# Substitutions in a nanobody modelled against a Ribonuclease R winged-helix domain

A tryptophan on the first helix marks the site, beside a patch of small glycine, alanine and valine residues. The target is a Ribonuclease R winged-helix domain-containing protein from Paraburkholderia, and the binder is a 124-residue nanobody. All structures and binding outcomes here come from computation, and none has been measured.

Target sequence: MKRDQDLLWGILAVLEASEKGDENDDSIAAALGKTHPDVSFEAIRHHLLLLDDRGLAVQHGAGNWRITDIGHNAVASNPAHVTHMHTRLNQ

Starting nanobody: QVQLVESGGGLVQAGDSLRLACAASGITKSIVSLGWFRQAPGKEREYIARIHLKLKRGYYADSVKGRYTISRDNAKNTAYLQMNSLKPEDTANYYCAALEIRFTPSGVRFYNYWGQGTQVTVSS

The two are predicted to dock like this:
Amino acid sequence: MKRDQDLLWGILAVLEASEKGDENDDSIAAALGKTHPDVSFEAIRHHLLLLDDRGLAVQHGAGNWRITDIGHNAVASNPAHVTHMHTRLNQ
Amino acid sequence: QVQLVESGGGLVQAGDSLRLACAASGITKSIVSLGWFRQAPGKEREYIARIHLKLKRGYYADSVKGRYTISRDNAKNTAYLQMNSLKPEDTANYYCAALEIRFTPSGVRFYNYWGQGTQVTVSS
Repeated sequence: MKRDQDLLWGILAVLEASEKGDENDDSIAAALGKTHPDVSFEAIRHHLLLLDDRGLAVQHGAGNWRITDIGHNAVASNPAHVTHMHTRLNQ
Repeated sequence: QVQLVESGGGLVQAGDSLRLACAASGITKSIVSLGWFRQAPGKEREYIARIHLKLKRGYYADSVKGRYTISRDNAKNTAYLQMNSLKPEDTANYYCAALEIRFTPSGVRFYNYWGQGTQVTVSS
């Protein structure tokens, strides 16, 4: 399954916007269905693993995911007025 | 519209402390954090810190970790930056920032809203 930068940023956005600091994969898929209507649940889970590989998100219990401090800072540090989805997830 | 007004800047001596305030209005549910960036003459704008409004947790750039503390007054939608042990290298224009995340049919968008800035000058 290939990397999709827009999906990586979309997942991070769901986690960053979370009022609880974590989200289950069903909730992530529901939130992204409005912005990525053709994306499969399998693709979302694959990209969660890619974020985990980079330390931007971590699994917290079965199917539950949390953004890390590194993930928060990746979102927080961009000074652009509108962040384009094609940048800065190589860490 | 989100509006951000910084205050508390000024001229101080090396080793002093200073507290900046950012009064925010027009905060909506899609605003996730308030924070601070700075820009020294001839340099790019540098991330300093943000506080997540719902989690009430601060995040810091490595350059200021241990010397700066970000906090928030929930009743007034005001973010504070406590800056301790100030150095001449901390001289900059300090900008309050608000981060909005929108989930739209065309994709997820991150928006930064900026104040006008407050000058901090640290003399030797």

Numbering is sequential along each chain and follows no antibody scheme. Initially, the binder's CDR3 loop lays Ile101, Phe103, Val108 and Phe110 around target Ala13, while CDR2 and the nearby framework meet the helices spanning target Asp69 to Ser77. Each step modifies the best design so far, called the template, and is compared with it.

## Step 1: Val32Pro/Phe110Tyr

Val32Pro/Phe110Tyr gives a large predicted regression from the template. Binder Val32, in CDR1, rests on target Glu16 and Ala17, and Phe110 lies against target Trp9, Ala13 and Val75. The variant cannot be placed reliably. Proline may distort its loop and tyrosine adds a hydroxyl to a nonpolar contact, but this step cannot separate the effects.

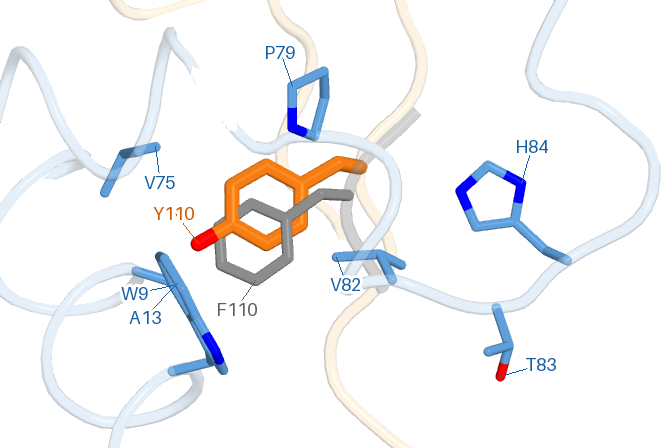
Phe110Tyr near target Trp9, Ala13 and Val75, with the old side chain gray, the new one orange and target residues blue. In every panel, a dashed line is a polar contact in that particular model; the description keeps to bonds found in a majority of the models.

## Step 2: Arg50Val/Phe110Val

In silico, affinity of the Arg50Val/Phe110Val variant declines sharply. Binder Arg50, in CDR2, lies against target Ala76 and hydrogen-bonds to its backbone, a bond the valine side chain cannot make. Valine is also much smaller than the Phe110 ring beside target Trp9. No dependable pose emerges, and either loss could be responsible.

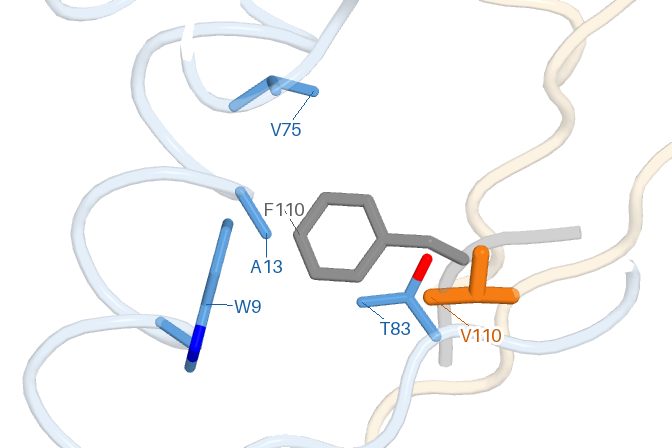
Phe110Val, laid onto the template's pose, with target Trp9, Ala13 and Val75.

## Step 3: Pro105Leu

With Pro105Leu in place, predicted binding falls. The CDR3 proline only grazes target Lys34 and Thr35, whereas leucine settles against Lys34. However, binder Phe103 leaves target Thr35, and binder Tyr59 loses its hydrogen bond to target His72. Proline's rigidity may help position the loop's other side chains.

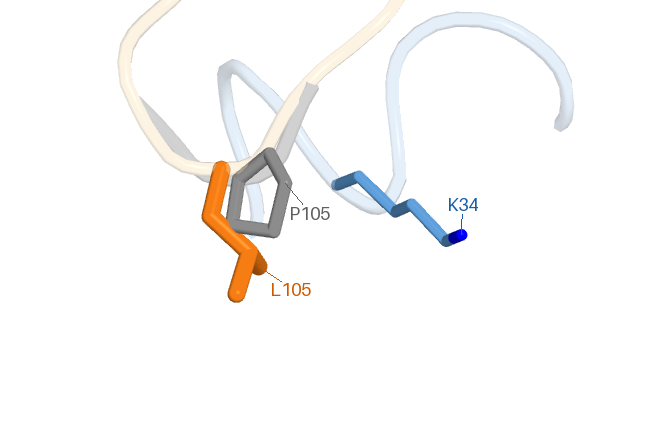
Pro105Leu beside target Lys34.

## Step 4: Leu55Asn/Gly107Ser

Once Leu55Asn/Gly107Ser is introduced, the modelled interaction weakens greatly. In the template, CDR2 Leu55 covers target Gly21, and CDR3 Gly107 brushes target Thr35. The variant has no trustworthy pose. Serine might restrict a turn that needs glycine's flexibility, although a contribution from the asparagine cannot be excluded.

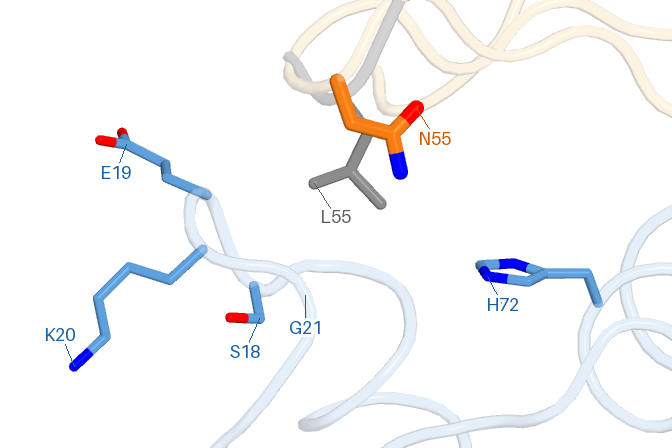
Leu55Asn, laid onto the template's pose, with target Ser18 to Gly21 and His72.

## Step 5: Asn112Lys

Against the template, Asn112Lys is predicted to be worse. The hydrogen bond from this CDR3 position moves from the backbone of target Asn78 to that of Ala76. Binder Arg50 gives up its own bond to Ala76 and engages target Glu16 and His72, while binder Val32 and Tyr59 lose contact with target Glu16 and Asp69, respectively. The new polar contacts apparently do not offset the losses.

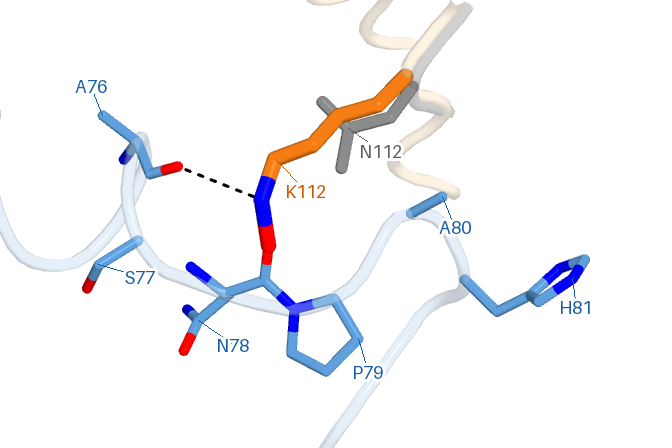
Asn112Lys with target Ala76 to His81.

## Step 6: Leu55Gln

Leu55Gln leaves predicted affinity about where it is. Instead of covering target Gly21, glutamine lies against Glu19 and hydrogen-bonds to the Ser18 backbone. The binder shifts, gaining a salt bridge from its Arg50 to target Glu16 but losing the contacts of its Tyr47 with target Asn73, Ala76 and Ser77. Gains and losses seem to cancel, and the template keeps leucine.

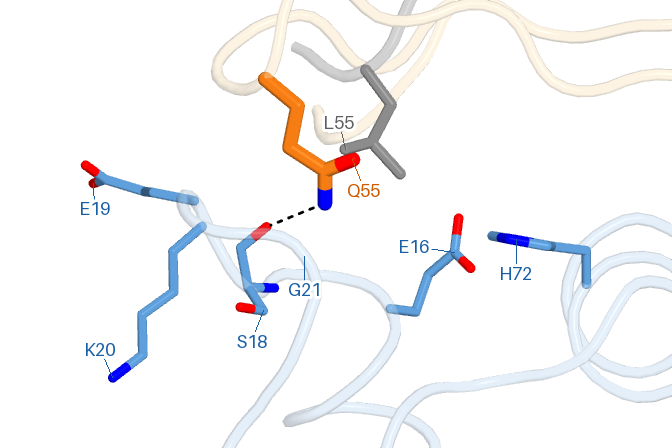
Leu55Gln with target Glu16, Ser18, Glu19 and Gly21.

## Step 7: Phe110Tyr

Phe110Tyr alone produces a large computed regression. The ring still meets target Trp9, Ala13 and Val75, and the residue adds contact with His81 and hydrogen bonds to the backbones of Trp9, Ala13 and Val82. Binder Phe103 loses target Thr35. These contacts do not readily explain so large a drop, though burying a hydroxyl may cost more than its bonds return. This substitution could by itself account for step 1.

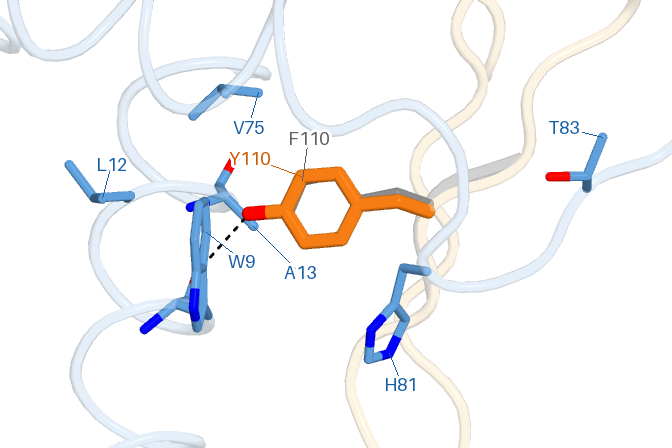
Phe110Tyr with target Trp9, Ala13, Val75 and His81.

## Step 8: Phe103Tyr

The Phe103Tyr variant's modelled affinity drops far below the template's. Binder Phe103 sits on target Ala13, Val14 and Thr35, a largely nonpolar surface, and the variant finds no reliable placement. As at position 110, the site probably accommodates a plain ring more easily than one bearing a hydroxyl.

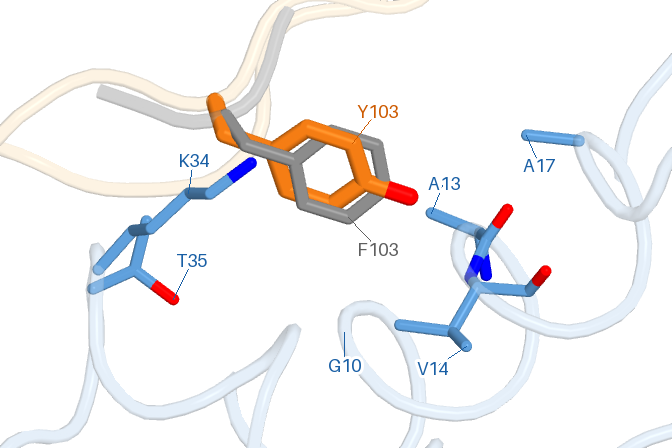
Phe103Tyr with target Ala13, Val14, Ala17 and Thr35.

## Step 9: Gly107Ile/Arg109Lys

With Gly107Ile/Arg109Lys, predicted binding decreases. Both original CDR3 residues are marginal to the interface, near target Thr35 and Val82, respectively. Isoleucine only skims target Asp6, Thr35 and His84, while lysine rests on Thr83. The contacts offer no clear explanation, though a branched residue may strain the loop where glycine does not.

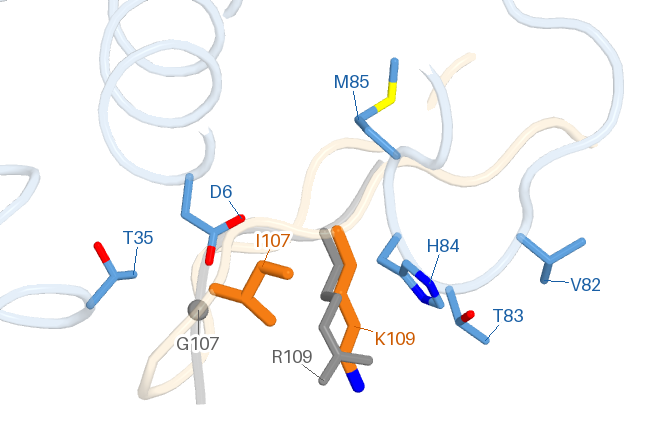
Gly107Ile/Arg109Lys with target Asp6, Thr35, Thr83 and His84.

## Step 10: Ile101Asn/Pro105Gln

When Ile101Asn/Pro105Gln is introduced, the computed interaction weakens severely. Binder Ile101 lies against target Ala13 and Glu16, while Pro105 sits at the rim near Lys34 and Thr35. The variant's position is unresolved. It trades a hydrophobic contact for an amide and removes the proline, and either change could unsettle CDR3.

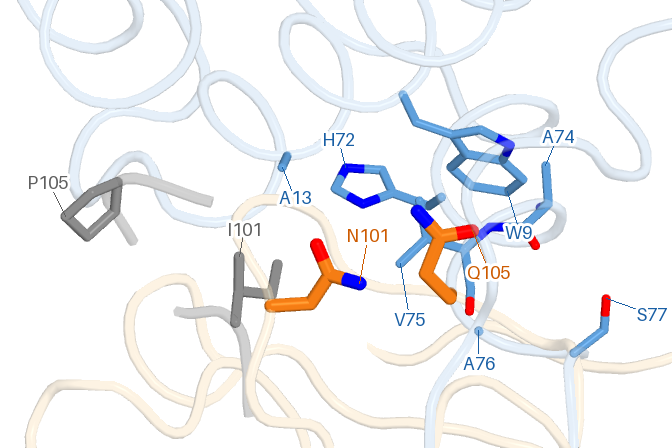
Ile101Asn/Pro105Gln, laid onto the template's pose, with target Trp9, Ala13, His72 and Val75.

## Step 11: Leu55Arg

Relative to the template, Leu55Arg is predicted to bind less well. Arginine extends leucine's contact with target Gly21 to Glu19 and Lys20, and hydrogen-bonds to His72 and the backbones of Leu15, Glu16 and Ser18. Binder Val32 loses target Glu16. The richer contacts do not explain the decline; immobilising and desolvating a long charged chain may be costly.

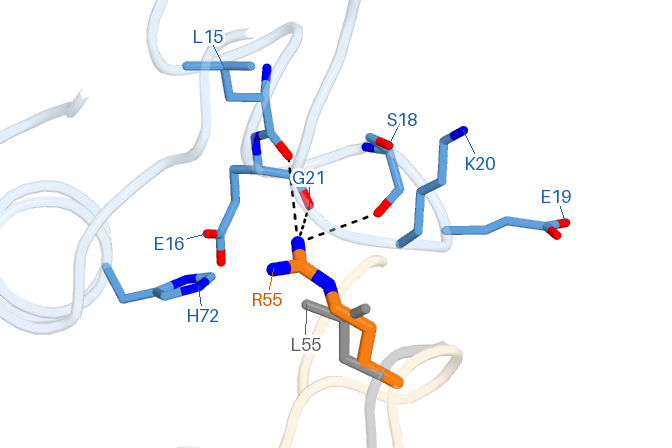
Leu55Arg with target Leu15, Glu16, Ser18 to Gly21 and His72.

## Step 12: Asn112Gln

Asn112Gln weakens predicted affinity for the target. Like lysine, glutamine bonds to the backbone of target Ala76 instead of Asn78. The binder moves, and its Arg50 again exchanges the Ala76 bond for target Glu16 and His72. A longer, flexible polar chain at position 112 seems to rearrange the interface without benefit.

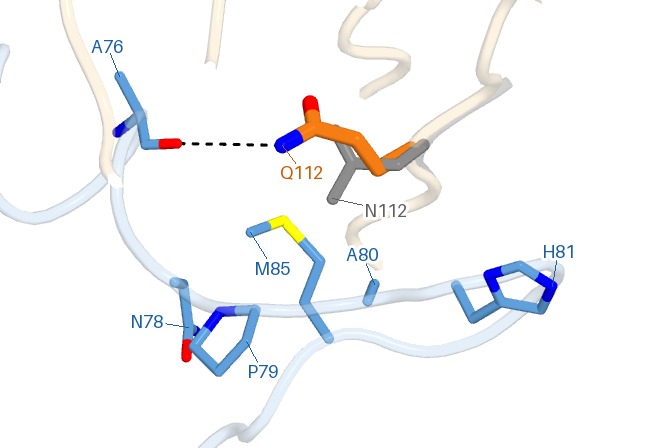
Asn112Gln with target Ala76, Asn78 and Pro79.

## Step 13: Tyr59Phe/Gly107Gln

Tyr59Phe/Gly107Gln marks a steep predicted regression. CDR2 Tyr59 lies against target Asp69 and His72 and hydrogen-bonds to the latter. In the shifted pose, neither new residue keeps a stable target contact, and binder Val32, Val108 and Phe110 lose target Glu16, Gly10 and Trp9, respectively. Every replacement of Gly107 so far accompanies a decline, but none is isolated.

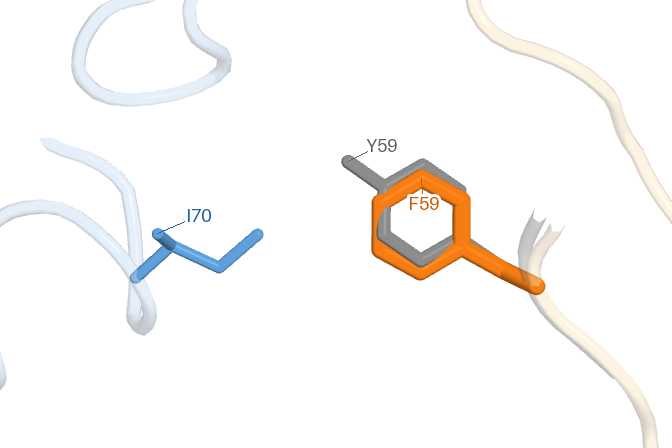
Tyr59Phe with target Ile70, showing the old binder laid onto the new pose.

## Step 14: Tyr59Phe/Asn112Tyr

In silico, Tyr59Phe/Asn112Tyr improves affinity over the template, and the variant becomes the new template. Binder Phe59 retains contact with target Asp69 and His72 without the hydrogen bond. Binder Tyr112 exchanges the Asn78 bond for one to the target's Ala76 backbone, lies against Ala76 and Val82, and pairs its own backbone with target Thr83 and Met85, as adjacent β-strands do.

The pose shifts. Target Val82 passes from binder Tyr111 to Phe110, binder Val32 loses target Glu16, and binder Arg50 redirects its polar bonds from target Ala76 to Glu16 and His72. A similar Arg50 switch accompanies the declines in steps 5 and 12, so ring packing and strand pairing are likelier sources of the gain. Neither substitution can be credited alone.

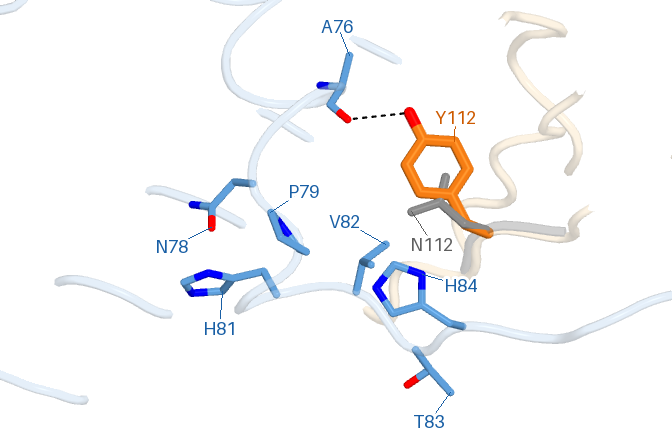
Asn112Tyr with target Ala76, Asn78, Val82 and Thr83.

## Step 15: Arg57Tyr

With Arg57Tyr in place, modelled binding falls steeply. In the new template, CDR2 Arg57 forms a salt bridge with target Asp69, whereas tyrosine holds no lasting contact. Binder Lys65 takes up Asp69, but binder Phe59 loses it, and Phe103 and Phe110 lose target Ala17 and Thr83, respectively. The arginine's charge probably helps hold this edge in register.

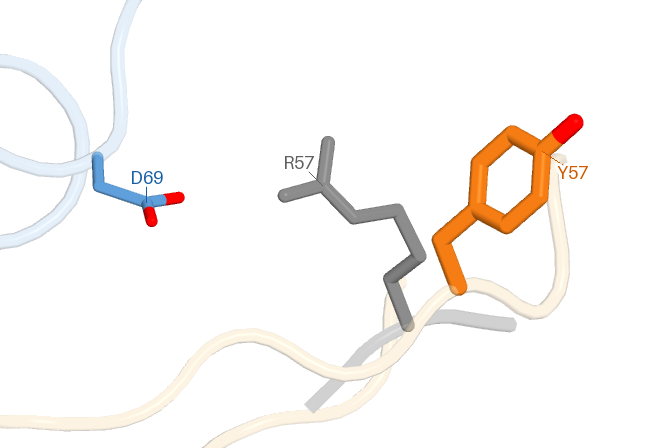
Arg57Tyr beside target Asp69.

## Step 16: Phe59Asn

Once Phe59Asn is introduced, the predicted interaction becomes much weaker. Binder Phe59 presents a broad ring to target Asp69 and His72, and the asparagine variant yields no credible pose. A short amide presumably cannot cover the same surface, despite its capacity for hydrogen bonding.

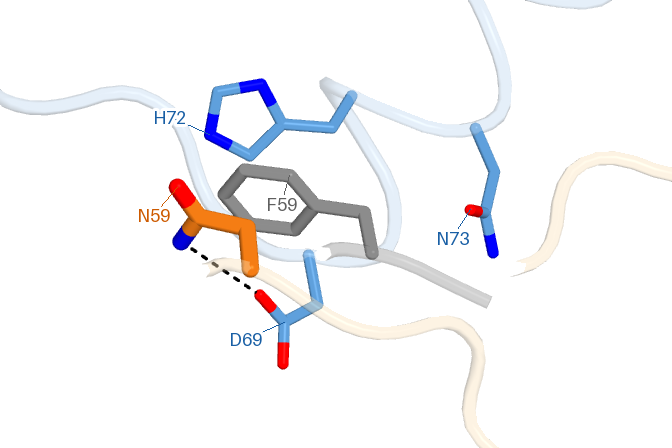
Phe59Asn with target Asp69, His72 and Asn73.

## Step 17: Tyr113Trp

Against the template, Tyr113Trp is predicted to be better, and it is carried forward. Both rings, at the end of CDR3, rest on target Met85 and Thr87. The unchanged partners do not explain the gain, but the larger indole plausibly covers more of this strand.

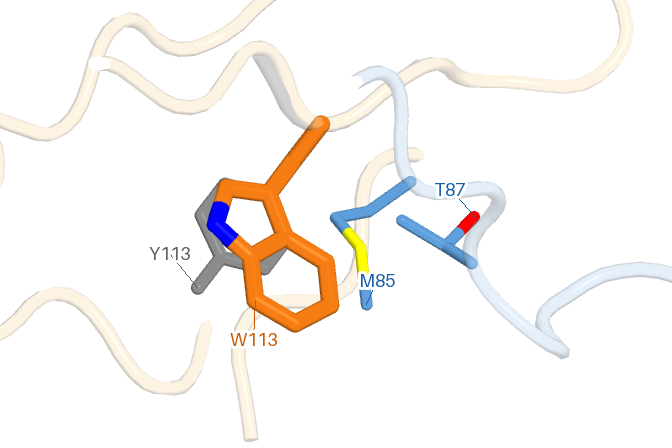
Tyr113Trp with target Met85 and Thr87.

## Step 18: Leu55Arg/Phe59Tyr

Leu55Arg/Phe59Tyr greatly lowers predicted affinity. Arginine adds target Glu19 to leucine's contacts with Lys20 and Gly21, while the restored tyrosine keeps target His72 but loses Asp69. Binder Tyr47 and Tyr60 both lose hydrogen bonds to target Asn73. Leu55Arg is already unfavorable on the earlier template, so the decline cannot be assigned to the tyrosine.

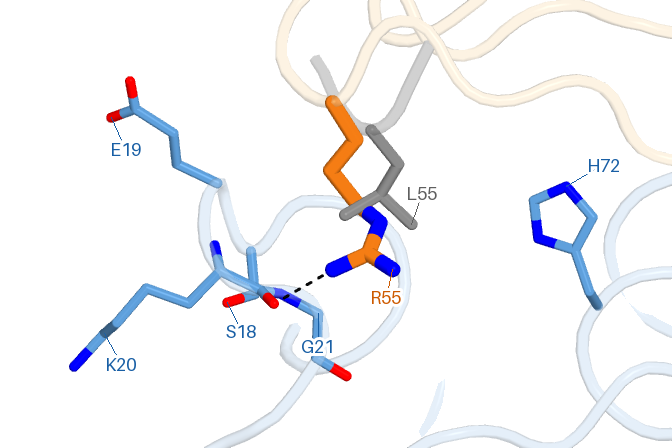
Leu55Arg with target Glu19, Lys20, Gly21 and His72.

## Step 19: Arg50Asn/Trp113Ser

Arg50Asn/Trp113Ser is a large computed regression from the template. Asparagine loses the arginine's salt bridge to target Glu16 and bond to the His72 backbone, and scarcely reaches Ala76. Serine keeps no hold on target Met85 or Thr87. Binder Phe110 and Tyr111 also release target Thr83. Both shortened side chains may contribute, in unknown proportion.

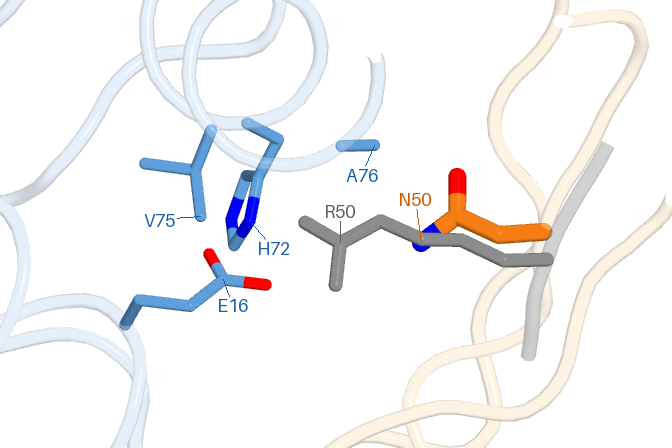
Arg50Asn with target Glu16, His72 and Ala76.

## The resulting design

The best design overall is Tyr59Phe/Asn112Tyr/Tyr113Trp, from step 17. It is predicted to bind better than the starting nanobody, with a confidently modelled interface.

Final sequence: QVQLVESGGGLVQAGDSLRLACAASGITKSIVSLGWFRQAPGKEREYIARIHLKLKRGFYADSVKGRYTISRDNAKNTAYLQMNSLKPEDTANYYCAALEIRFTPSGVRFYYWWGQGTQVTVSS

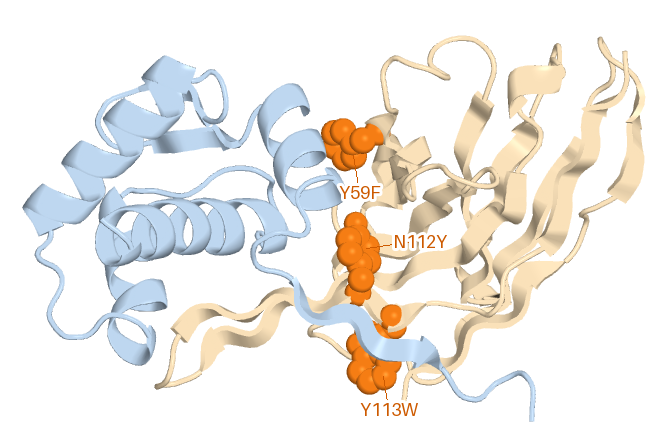
The final complex, with the target pale blue, the binder pale orange and side chains that differ from the start as orange spheres.

## What the predictions favor

On the target's first helix, around Trp9, Ala13 and Val14, the predictions favor nonpolar side chains. Phenylalanine is preferred at binder positions 103 and 110, where tyrosine is strongly disfavored, with Ile101 and Val108 completing the patch.

Along target Val82 to Thr87, they favor a paired strand carrying large aromatics. Binder Phe110, Tyr112 and Trp114 supply backbone hydrogen bonds, and Trp113 covers target Met85 and Thr87. Lysine and glutamine at position 112 fare worse than asparagine.

Across the remaining face, the favored design pairs binder Arg50 with target Glu16 and Arg57 with Asp69, places an aromatic ring at position 59 against target His72, and keeps Tyr47 and Tyr60 bonded to target Asn73. Position 55 tolerates leucine or glutamine better than arginine.

The predictions argue for retaining Pro105 and, less certainly, Gly107, although both make little contact. They also argue against adding hydrogen bonds for their own sake, since Phe110Tyr and Leu55Arg each gain such bonds yet lose predicted affinity.